# Nanobody mutations against a bacterial DUF5619 domain-containing protein

Target, the DUF5619 domain-containing protein: MKEIFVTVDGMALDFDTARDIARTLALKMNPHTDEMAWFNRRANQFSPSGIMCRFGDTPGWEQYGKTHGGQRKISVNSGEYVFIFT

Starting nanobody: QVQLVESGGGLVQTGGSLRLSCAASGRTSSIYSVGWFRQAPGKEREFVSSIIPKLGIKFYANSVKGRFTISRDNAKNTVYLQMNSLKAEDTAVYYCAADLSPDGPGVLEESYDYWGQGTQVTVSS

Computed backbone of the complex, before any changes:
Amino acid sequence: MKEIFVTVDGMALDFDTARDIARTLALKMNPHTDEMAWFNRRANQFSPSGIMCRFGDTPGWEQYGKTHGGQRKISVNSGEYVFIFT
Amino acid sequence: QVQLVESGGGLVQTGGSLRLSCAASGRTSSIYSVGWFRQAPGKEREFVSSIIPKLGIKFYANSVKGRFTISRDNAKNTVYLQMNSLKAEDTAVYYCAADLSPDGPGVLEESYDYWGQGTQVTVSS
């Protein structure tokens, strides 16, 4: 998976804004992209729900993204929000 | 028209630091984002870092995250790339590029309309 790190300064960043930034980037890289997984560190929430929280040393949402066609991992503000896209 | 001139390249030892500058001239108010790309001999040009100055949003490739920092001068016409903890694999010609299209984040080479001629960075042990 290719990783891109995004740093946003000078504005209050919430999950929805971080997701919009990540989606815009992913669409420019792949017009047919789908969001496969995400993690919201502050809220301690992730998608997809109902999967194992961890798979060995890897978070379950990250493992899901890797095994279901994830090509791009976009980490916003030191991993405060993470998104995996095809 | 926008013109870009890189400077600050040179020879440095592994673990050292360099600061690259990208000076823009011409219709600089039209610039939406500025990016740094690099090309090592025999390799394709690759994304390094970019900035959308008006929004304060910065992008980094995984290979340089934590070591390189992109920034803009208060004068608004110069973008810097501070390169710390340099490694042999950072050896390349570094290009500055400008994207005038406000249609999203510019991490793709194809998004950039104007390019500098490049500055050589050589990291030796």

The site comprised a target strand (Glu3 to Val8), the following loop (Asp9 to Met11) and a helix face (Ile21, Thr24, Leu25, Lys28, Met29). The nanobody's CDR2 and adjacent framework paired with the strand and loop through backbone hydrogen bonds, while CDR3 lay against the helix.

All structures and binding effects here were predicted by computation, and none was measured in a laboratory. Numbering is sequential along each chain and follows no antibody scheme. Every mutation was in the binder, and the parent sequence means the best design up to that point.

## Design 1

With tryptophan in place of Ile57, tyrosine in place of Phe59 and proline in place of Leu108, the predicted hold was looser than the parent sequence's. Ile57 had rested on target Val8, Phe59 on target Val6 and Leu25, and Leu108 on target Lys28 and Met29. No reliable pose emerged, so crowding and a distorted CDR3 remained only possible causes.

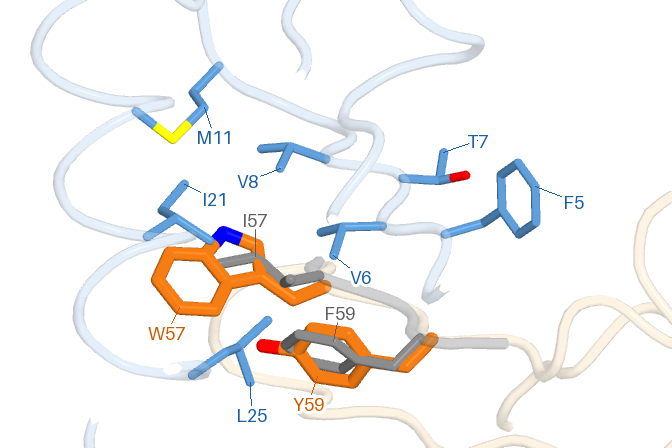
Tryptophan in place of Ile57 and tyrosine in place of Phe59, with old side chains gray, new ones orange and target residues, including Val6, Val8 and Leu25, blue. Only one of the repeated predictions is pictured each time, with dashes for its possible hydrogen bonds; the text counts only contacts that most of the models share.

## Design 2

Carrying threonine in place of Lys58 and arginine in place of Pro105, the binder was predicted to bind worse than the parent sequence. Lys58 had formed a salt bridge with target Asp9, and Pro105 had lain against target Thr24 and Leu25. The variant could not be placed with confidence, but a charged arginine may have suited that partly nonpolar patch poorly.

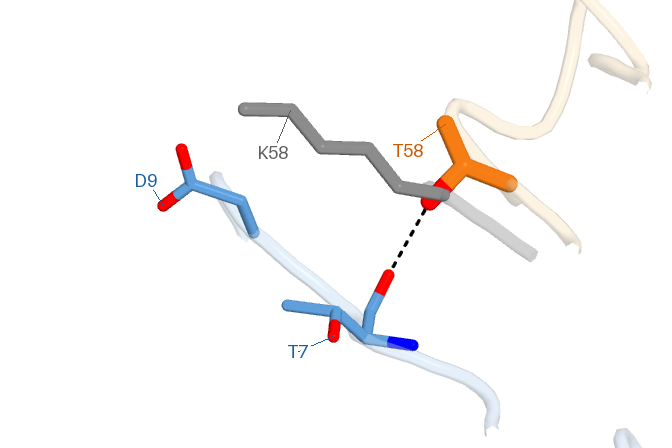
Threonine in place of Lys58, beside target Thr7 and Asp9.

## Design 3

The binder with serine in place of Lys54 and methionine in place of Pro105 was expected to bind about as avidly as the parent sequence, which was retained. Position 54 made no lasting contact either way. Met105 kept proline's contacts and also reached target Ile21. The pose shifted, however, and the backbone bond from binder Lys58 moved from target Thr7 to Asp9, replacing that of binder Gly56. This rearrangement may have offset the extra packing.

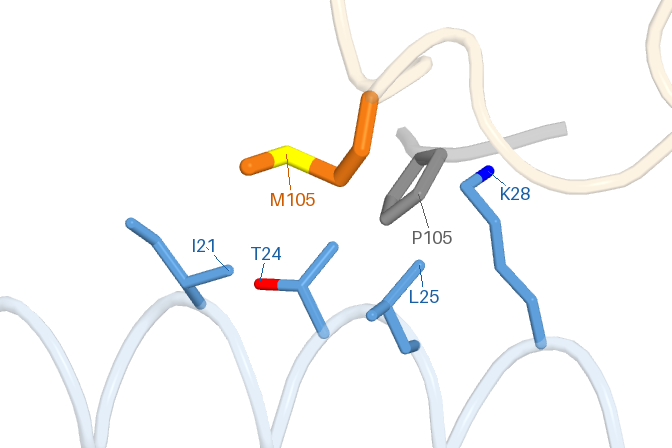
Methionine in place of Pro105, with target Ile21, Thr24, Leu25 and Lys28.

## Design 4

For predicted binding, aspartate in place of Phe59 with isoleucine in place of Val107 was harmful. Both original residues had touched target Leu25, and Val107 had also met target Ile4 and Met29. No dependable pose was found, though burying a carboxylate among these hydrophobic residues would probably be costly.

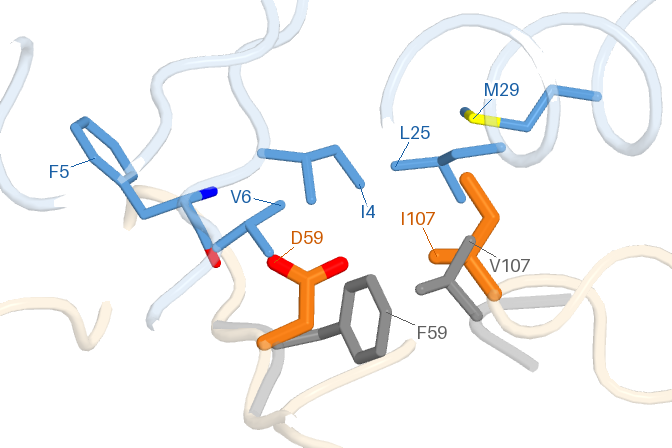
Isoleucine in place of Val107 and aspartate in place of Phe59, overlaid on the earlier pose near target Ile4, Val6, Leu25 and Met29.

## Design 5

With serine in place of Ile57 and threonine in place of Ser111, computed binding deteriorated. Ser111 had only grazed target Lys28, whereas Ile57 had packed against target Val8. Losing that hydrophobic side chain seemed the likelier cause, although the new pose was too uncertain to tell.

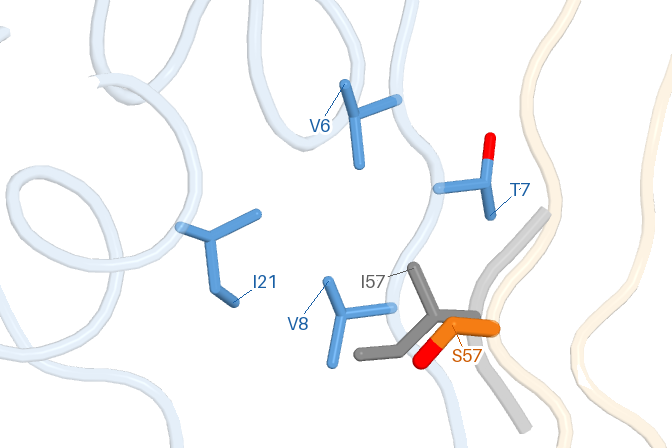
Serine in place of Ile57, overlaid on the earlier pose near target Val6, Val8 and Ile21.

## Design 6

With asparagine in place of Gly56, glutamate in place of Gly104 and serine in place of Gly106, the modelled interaction was essentially unaffected. Asn56 lost the backbone bond to target Asp9, and the salt bridge from binder Lys58 disappeared too. Neither Glu104 nor Ser106 engaged the target steadily. The contacts did not explain why the losses cost so little, and the mutations were not kept.

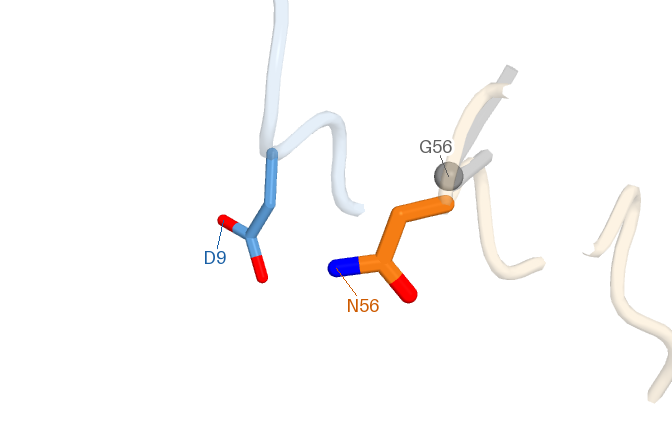
Asparagine in place of Gly56, beside target Asp9.

## Design 7

Judged against the parent sequence, tyrosine in place of Leu55 with methionine in place of Ile57 gave a looser predicted hold. Leu55 had only brushed target Asp9, and Ile57 had sat on target Val8. No trustworthy pose resulted. Isoleucine's branched side chain favours an extended backbone and may have supported strand pairing better than methionine.

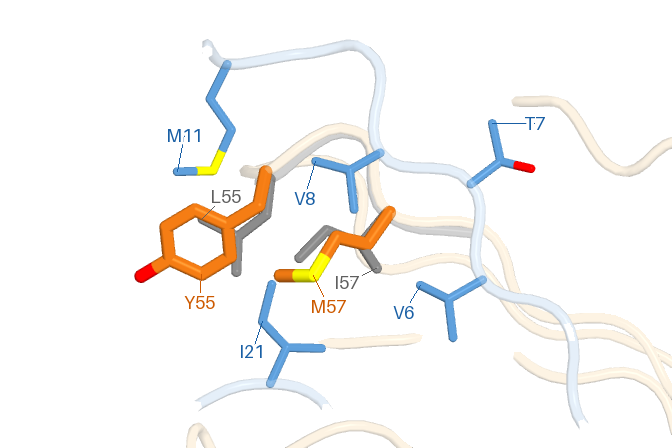
Methionine in place of Ile57 and tyrosine in place of Leu55, near target Val8, Met11 and Ile21.

## Design 8

Carrying serine in place of Lys58 and methionine in place of Pro105, the binder was predicted to bind far better, and it became the parent sequence. Ser58 gave up the salt bridge to target Asp9 but kept the backbone bond to target Thr7. Met105, like proline, lay against target Thr24 and Leu25. Binder Gly56 gained a backbone bond to target Gly10, and binder Phe59 reached target Ile4.

Met105 had brought no net gain in design 3, so serine or the combination may have mattered. A smaller residue at 58 perhaps let the strands settle together while methionine covered the helix.

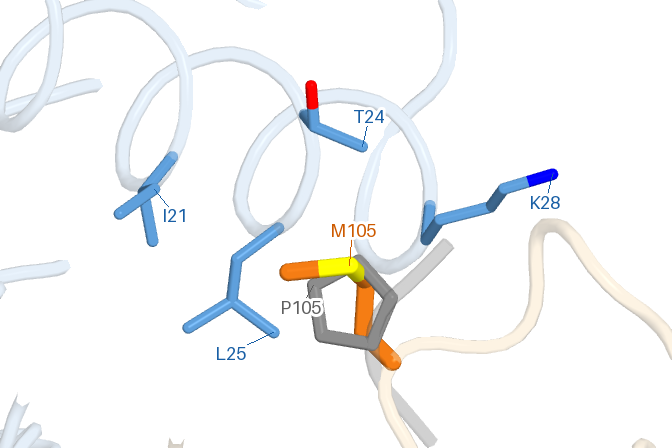
Methionine in place of Pro105, facing target Ile21, Thr24, Leu25 and Lys28.

## Design 9

The binder with aspartate in place of Phe59 and tryptophan in place of Val107 was expected to bind far less avidly than the parent sequence. Phe59 had covered target Ile4, Val6 and Leu25, with Val107 also on that leucine. As in design 4, no credible pose emerged, which pointed to the shared aspartate, although tryptophan's bulk may have contributed.

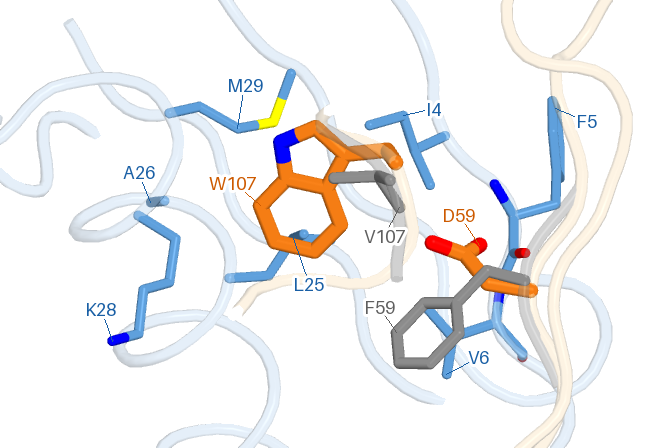
Tryptophan in place of Val107 and aspartate in place of Phe59, overlaid on the earlier pose near target Ile4, Val6, Leu25 and Met29.

## Design 10

Proline in place of Met105 with glycine in place of Leu108 was harmful to predicted binding. Met105 had covered target Thr24 and Leu25, and Leu108 target Lys28 and Met29. Proline only skimmed the helix, and glycine made no stable contact. Binder Val107 also left target Leu25, and binder Phe59 left target Ile4, suggesting that the larger side chains had supported their neighbours' packing.

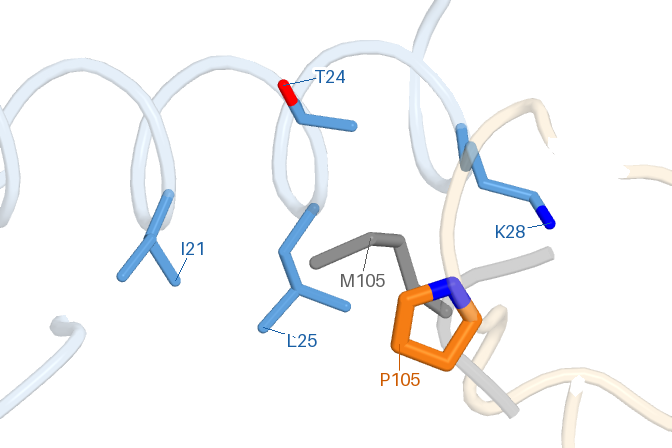
Proline in place of Met105, with target Ile21, Thr24, Leu25 and Lys28.

## Design 11

With isoleucine in place of Gly56 and glycine in place of Asp103, computed binding held steady, and the parent sequence stayed. Ile56 leaned on target Asp9 and Gly10 but kept a backbone bond only to Asp9. Gly103 gave up the salt bridge to target Lys28, which also lost contact with binder Leu108. New packing may have balanced these losses, or the exposed salt bridge may have been worth little.

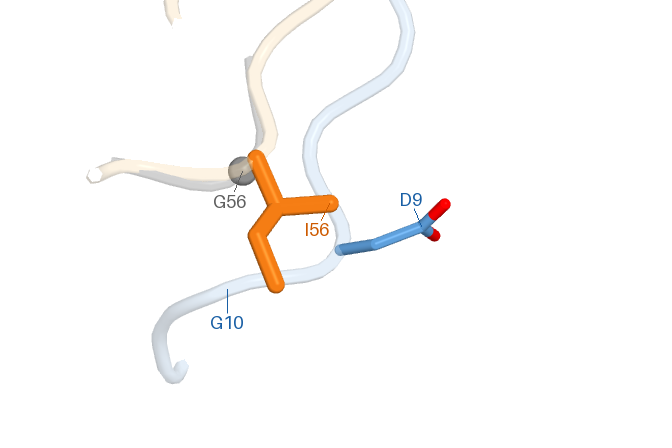
Isoleucine in place of Gly56, beside target Asp9 and Gly10.

## Design 12

With threonine in place of Val34, alanine in place of Gly104 and glutamate in place of Ser111, the modelled interaction was favoured, and all three were carried forward. None of these positions had held a steady contact in the parent sequence, and Thr34 still had none. Ala104 and Glu111 just reached target Lys28. Glutamate may have attracted the lysine and alanine may have stiffened CDR3, but such faint contacts did not establish a cause.

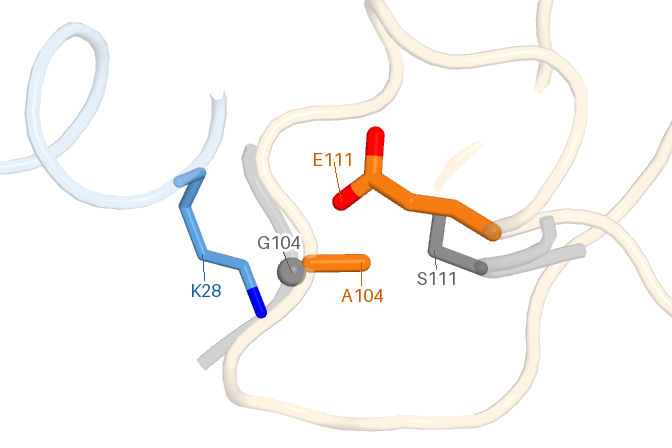
Alanine in place of Gly104 and glutamate in place of Ser111, near target Lys28.

## Design 13

With glycine in place of Phe59, isoleucine in place of Leu108 and aspartate in place of Glu111, the predicted hold was far looser than the parent sequence's. Gly59 lost the ring's packing on target Ile4, Val6 and Leu25, and binder Ile57 lost target Met11 and Ile21. Ile108 only grazed target Met29, where leucine had packed. Asp111 gained a salt bridge to target Lys28, apparently too little to repay the lost hydrophobic contact.

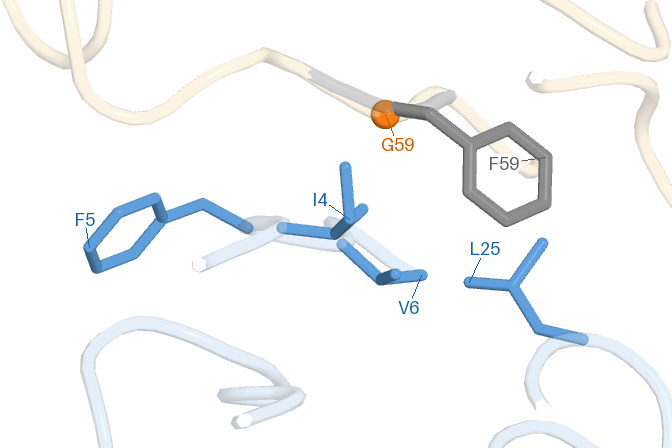
Glycine in place of Phe59, with target Ile4, Phe5, Val6 and Leu25.

## Design 14

Carrying methionine in place of Ile57 and tryptophan in place of Phe59, the binder was predicted to bind far worse than the parent sequence. Met57 traded target Met11 for Val6, while Trp59 kept phenylalanine's partners and added target Ile21. However, binder Gly56 lost its backbone bond to target Gly10, and binder Asp103 its salt bridge to target Lys28. The larger ring may have strained the surrounding fit.

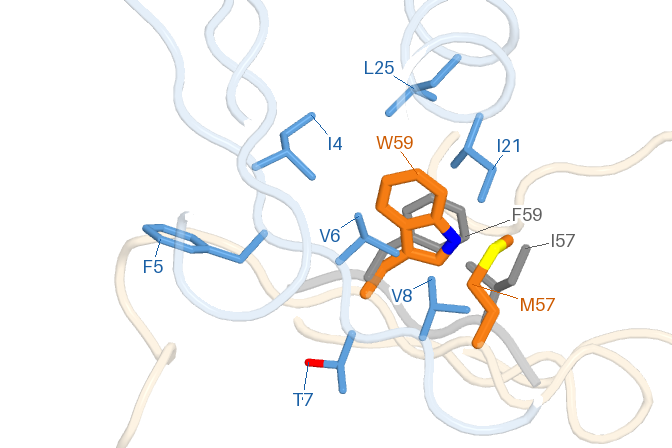
Tryptophan in place of Phe59 and methionine in place of Ile57, near target Ile4, Val6, Val8, Ile21 and Leu25.

## Design 15

The binder with threonine in place of Asp99 and arginine in place of Pro102 was expected to bind more avidly, and it became the parent sequence. Neither position touched the target consistently, before or after. Target Lys28 gained packing from binder Met105 and lost its salt bridge with binder Asp103. The benefit may have come indirectly, through the shape of CDR3, and could not be assigned to either mutation.

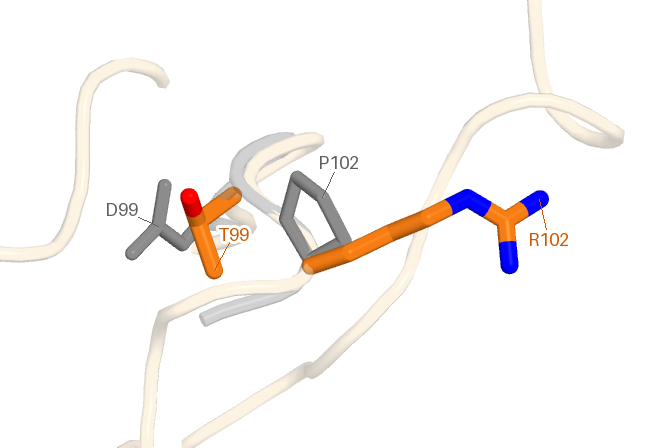
Threonine in place of Asp99 and arginine in place of Pro102, with no target residue near enough to draw.

## Design 16

For predicted binding, phenylalanine in place of Ser58 with tyrosine in place of Phe59 was very harmful. Phe58 kept the backbone bond to target Thr7 and added packing there and on target Asp9. Tyr59, however, kept only target Val6, losing Ile4 and Leu25. Binder Phe47, Gly56 and Ile57 also lost their links to target Ile4, Gly10 and Ile21, respectively. Tyrosine's hydroxyl may have fitted poorly in this nonpolar patch, consistent with design 1, though Phe58 could have shared the blame.

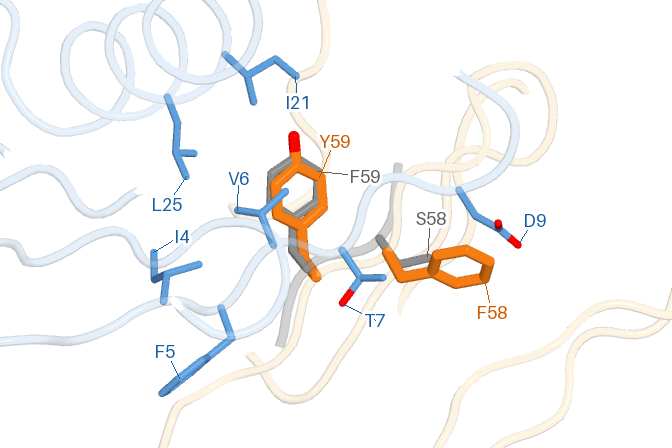
Tyrosine in place of Phe59 and phenylalanine in place of Ser58, near target Ile4, Val6, Thr7, Asp9 and Leu25.

## The final design and what the target favoured

Design 15 was the best overall: QVQLVESGGGLVQTGGSLRLSCAASGRTSSIYSTGWFRQAPGKEREFVSSIIPKLGISFYANSVKGRFTISRDNAKNTVYLQMNSLKAEDTAVYYCAATLSRDAMGVLEEEYDYWGQGTQVTVSS

It differed from the start by carrying Thr34, Ser58, Thr99, Arg102, Ala104, Met105 and Glu111. Its predicted binding was far better, and its interface was modelled with confidence.

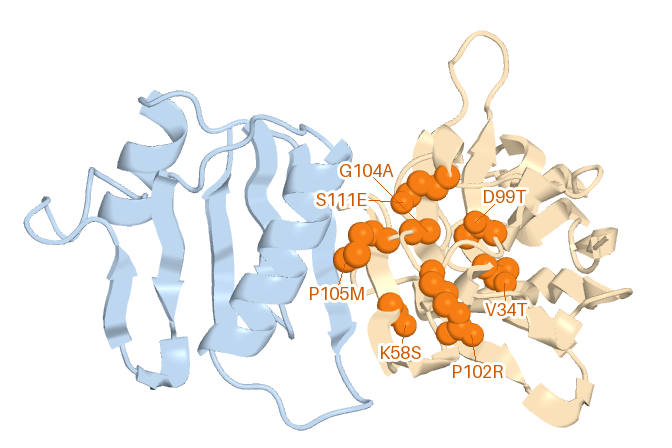
The final complex, with the target pale blue, the binder pale orange and side chains that differ from the start as orange spheres.

The predictions favoured backbone pairing from binder Gly56, Ser58 and Tyr60 to the target's strand and loop, backed by hydrophobic side chains. Binder Phe59 covered target Ile4, Val6 and Leu25, and binder Ile57 covered target Val8, Met11 and Ile21. The target helix suited nonpolar binder residues: Met105 and Val107 around target Leu25, and Leu108 on target Lys28 and Met29. A small serine at 58, paired with Met105, gave the largest predicted gain, while position 56 tolerated other side chains.

The predictions argued against making binder position 59 charged, more polar, larger or smaller, and against replacing Ile57 or Leu108. Every such design fared worse, although each carried more than one mutation. Salt bridges to target Asp9 or Lys28 appeared dispensable and were not worth pursuing at the expense of hydrophobic packing.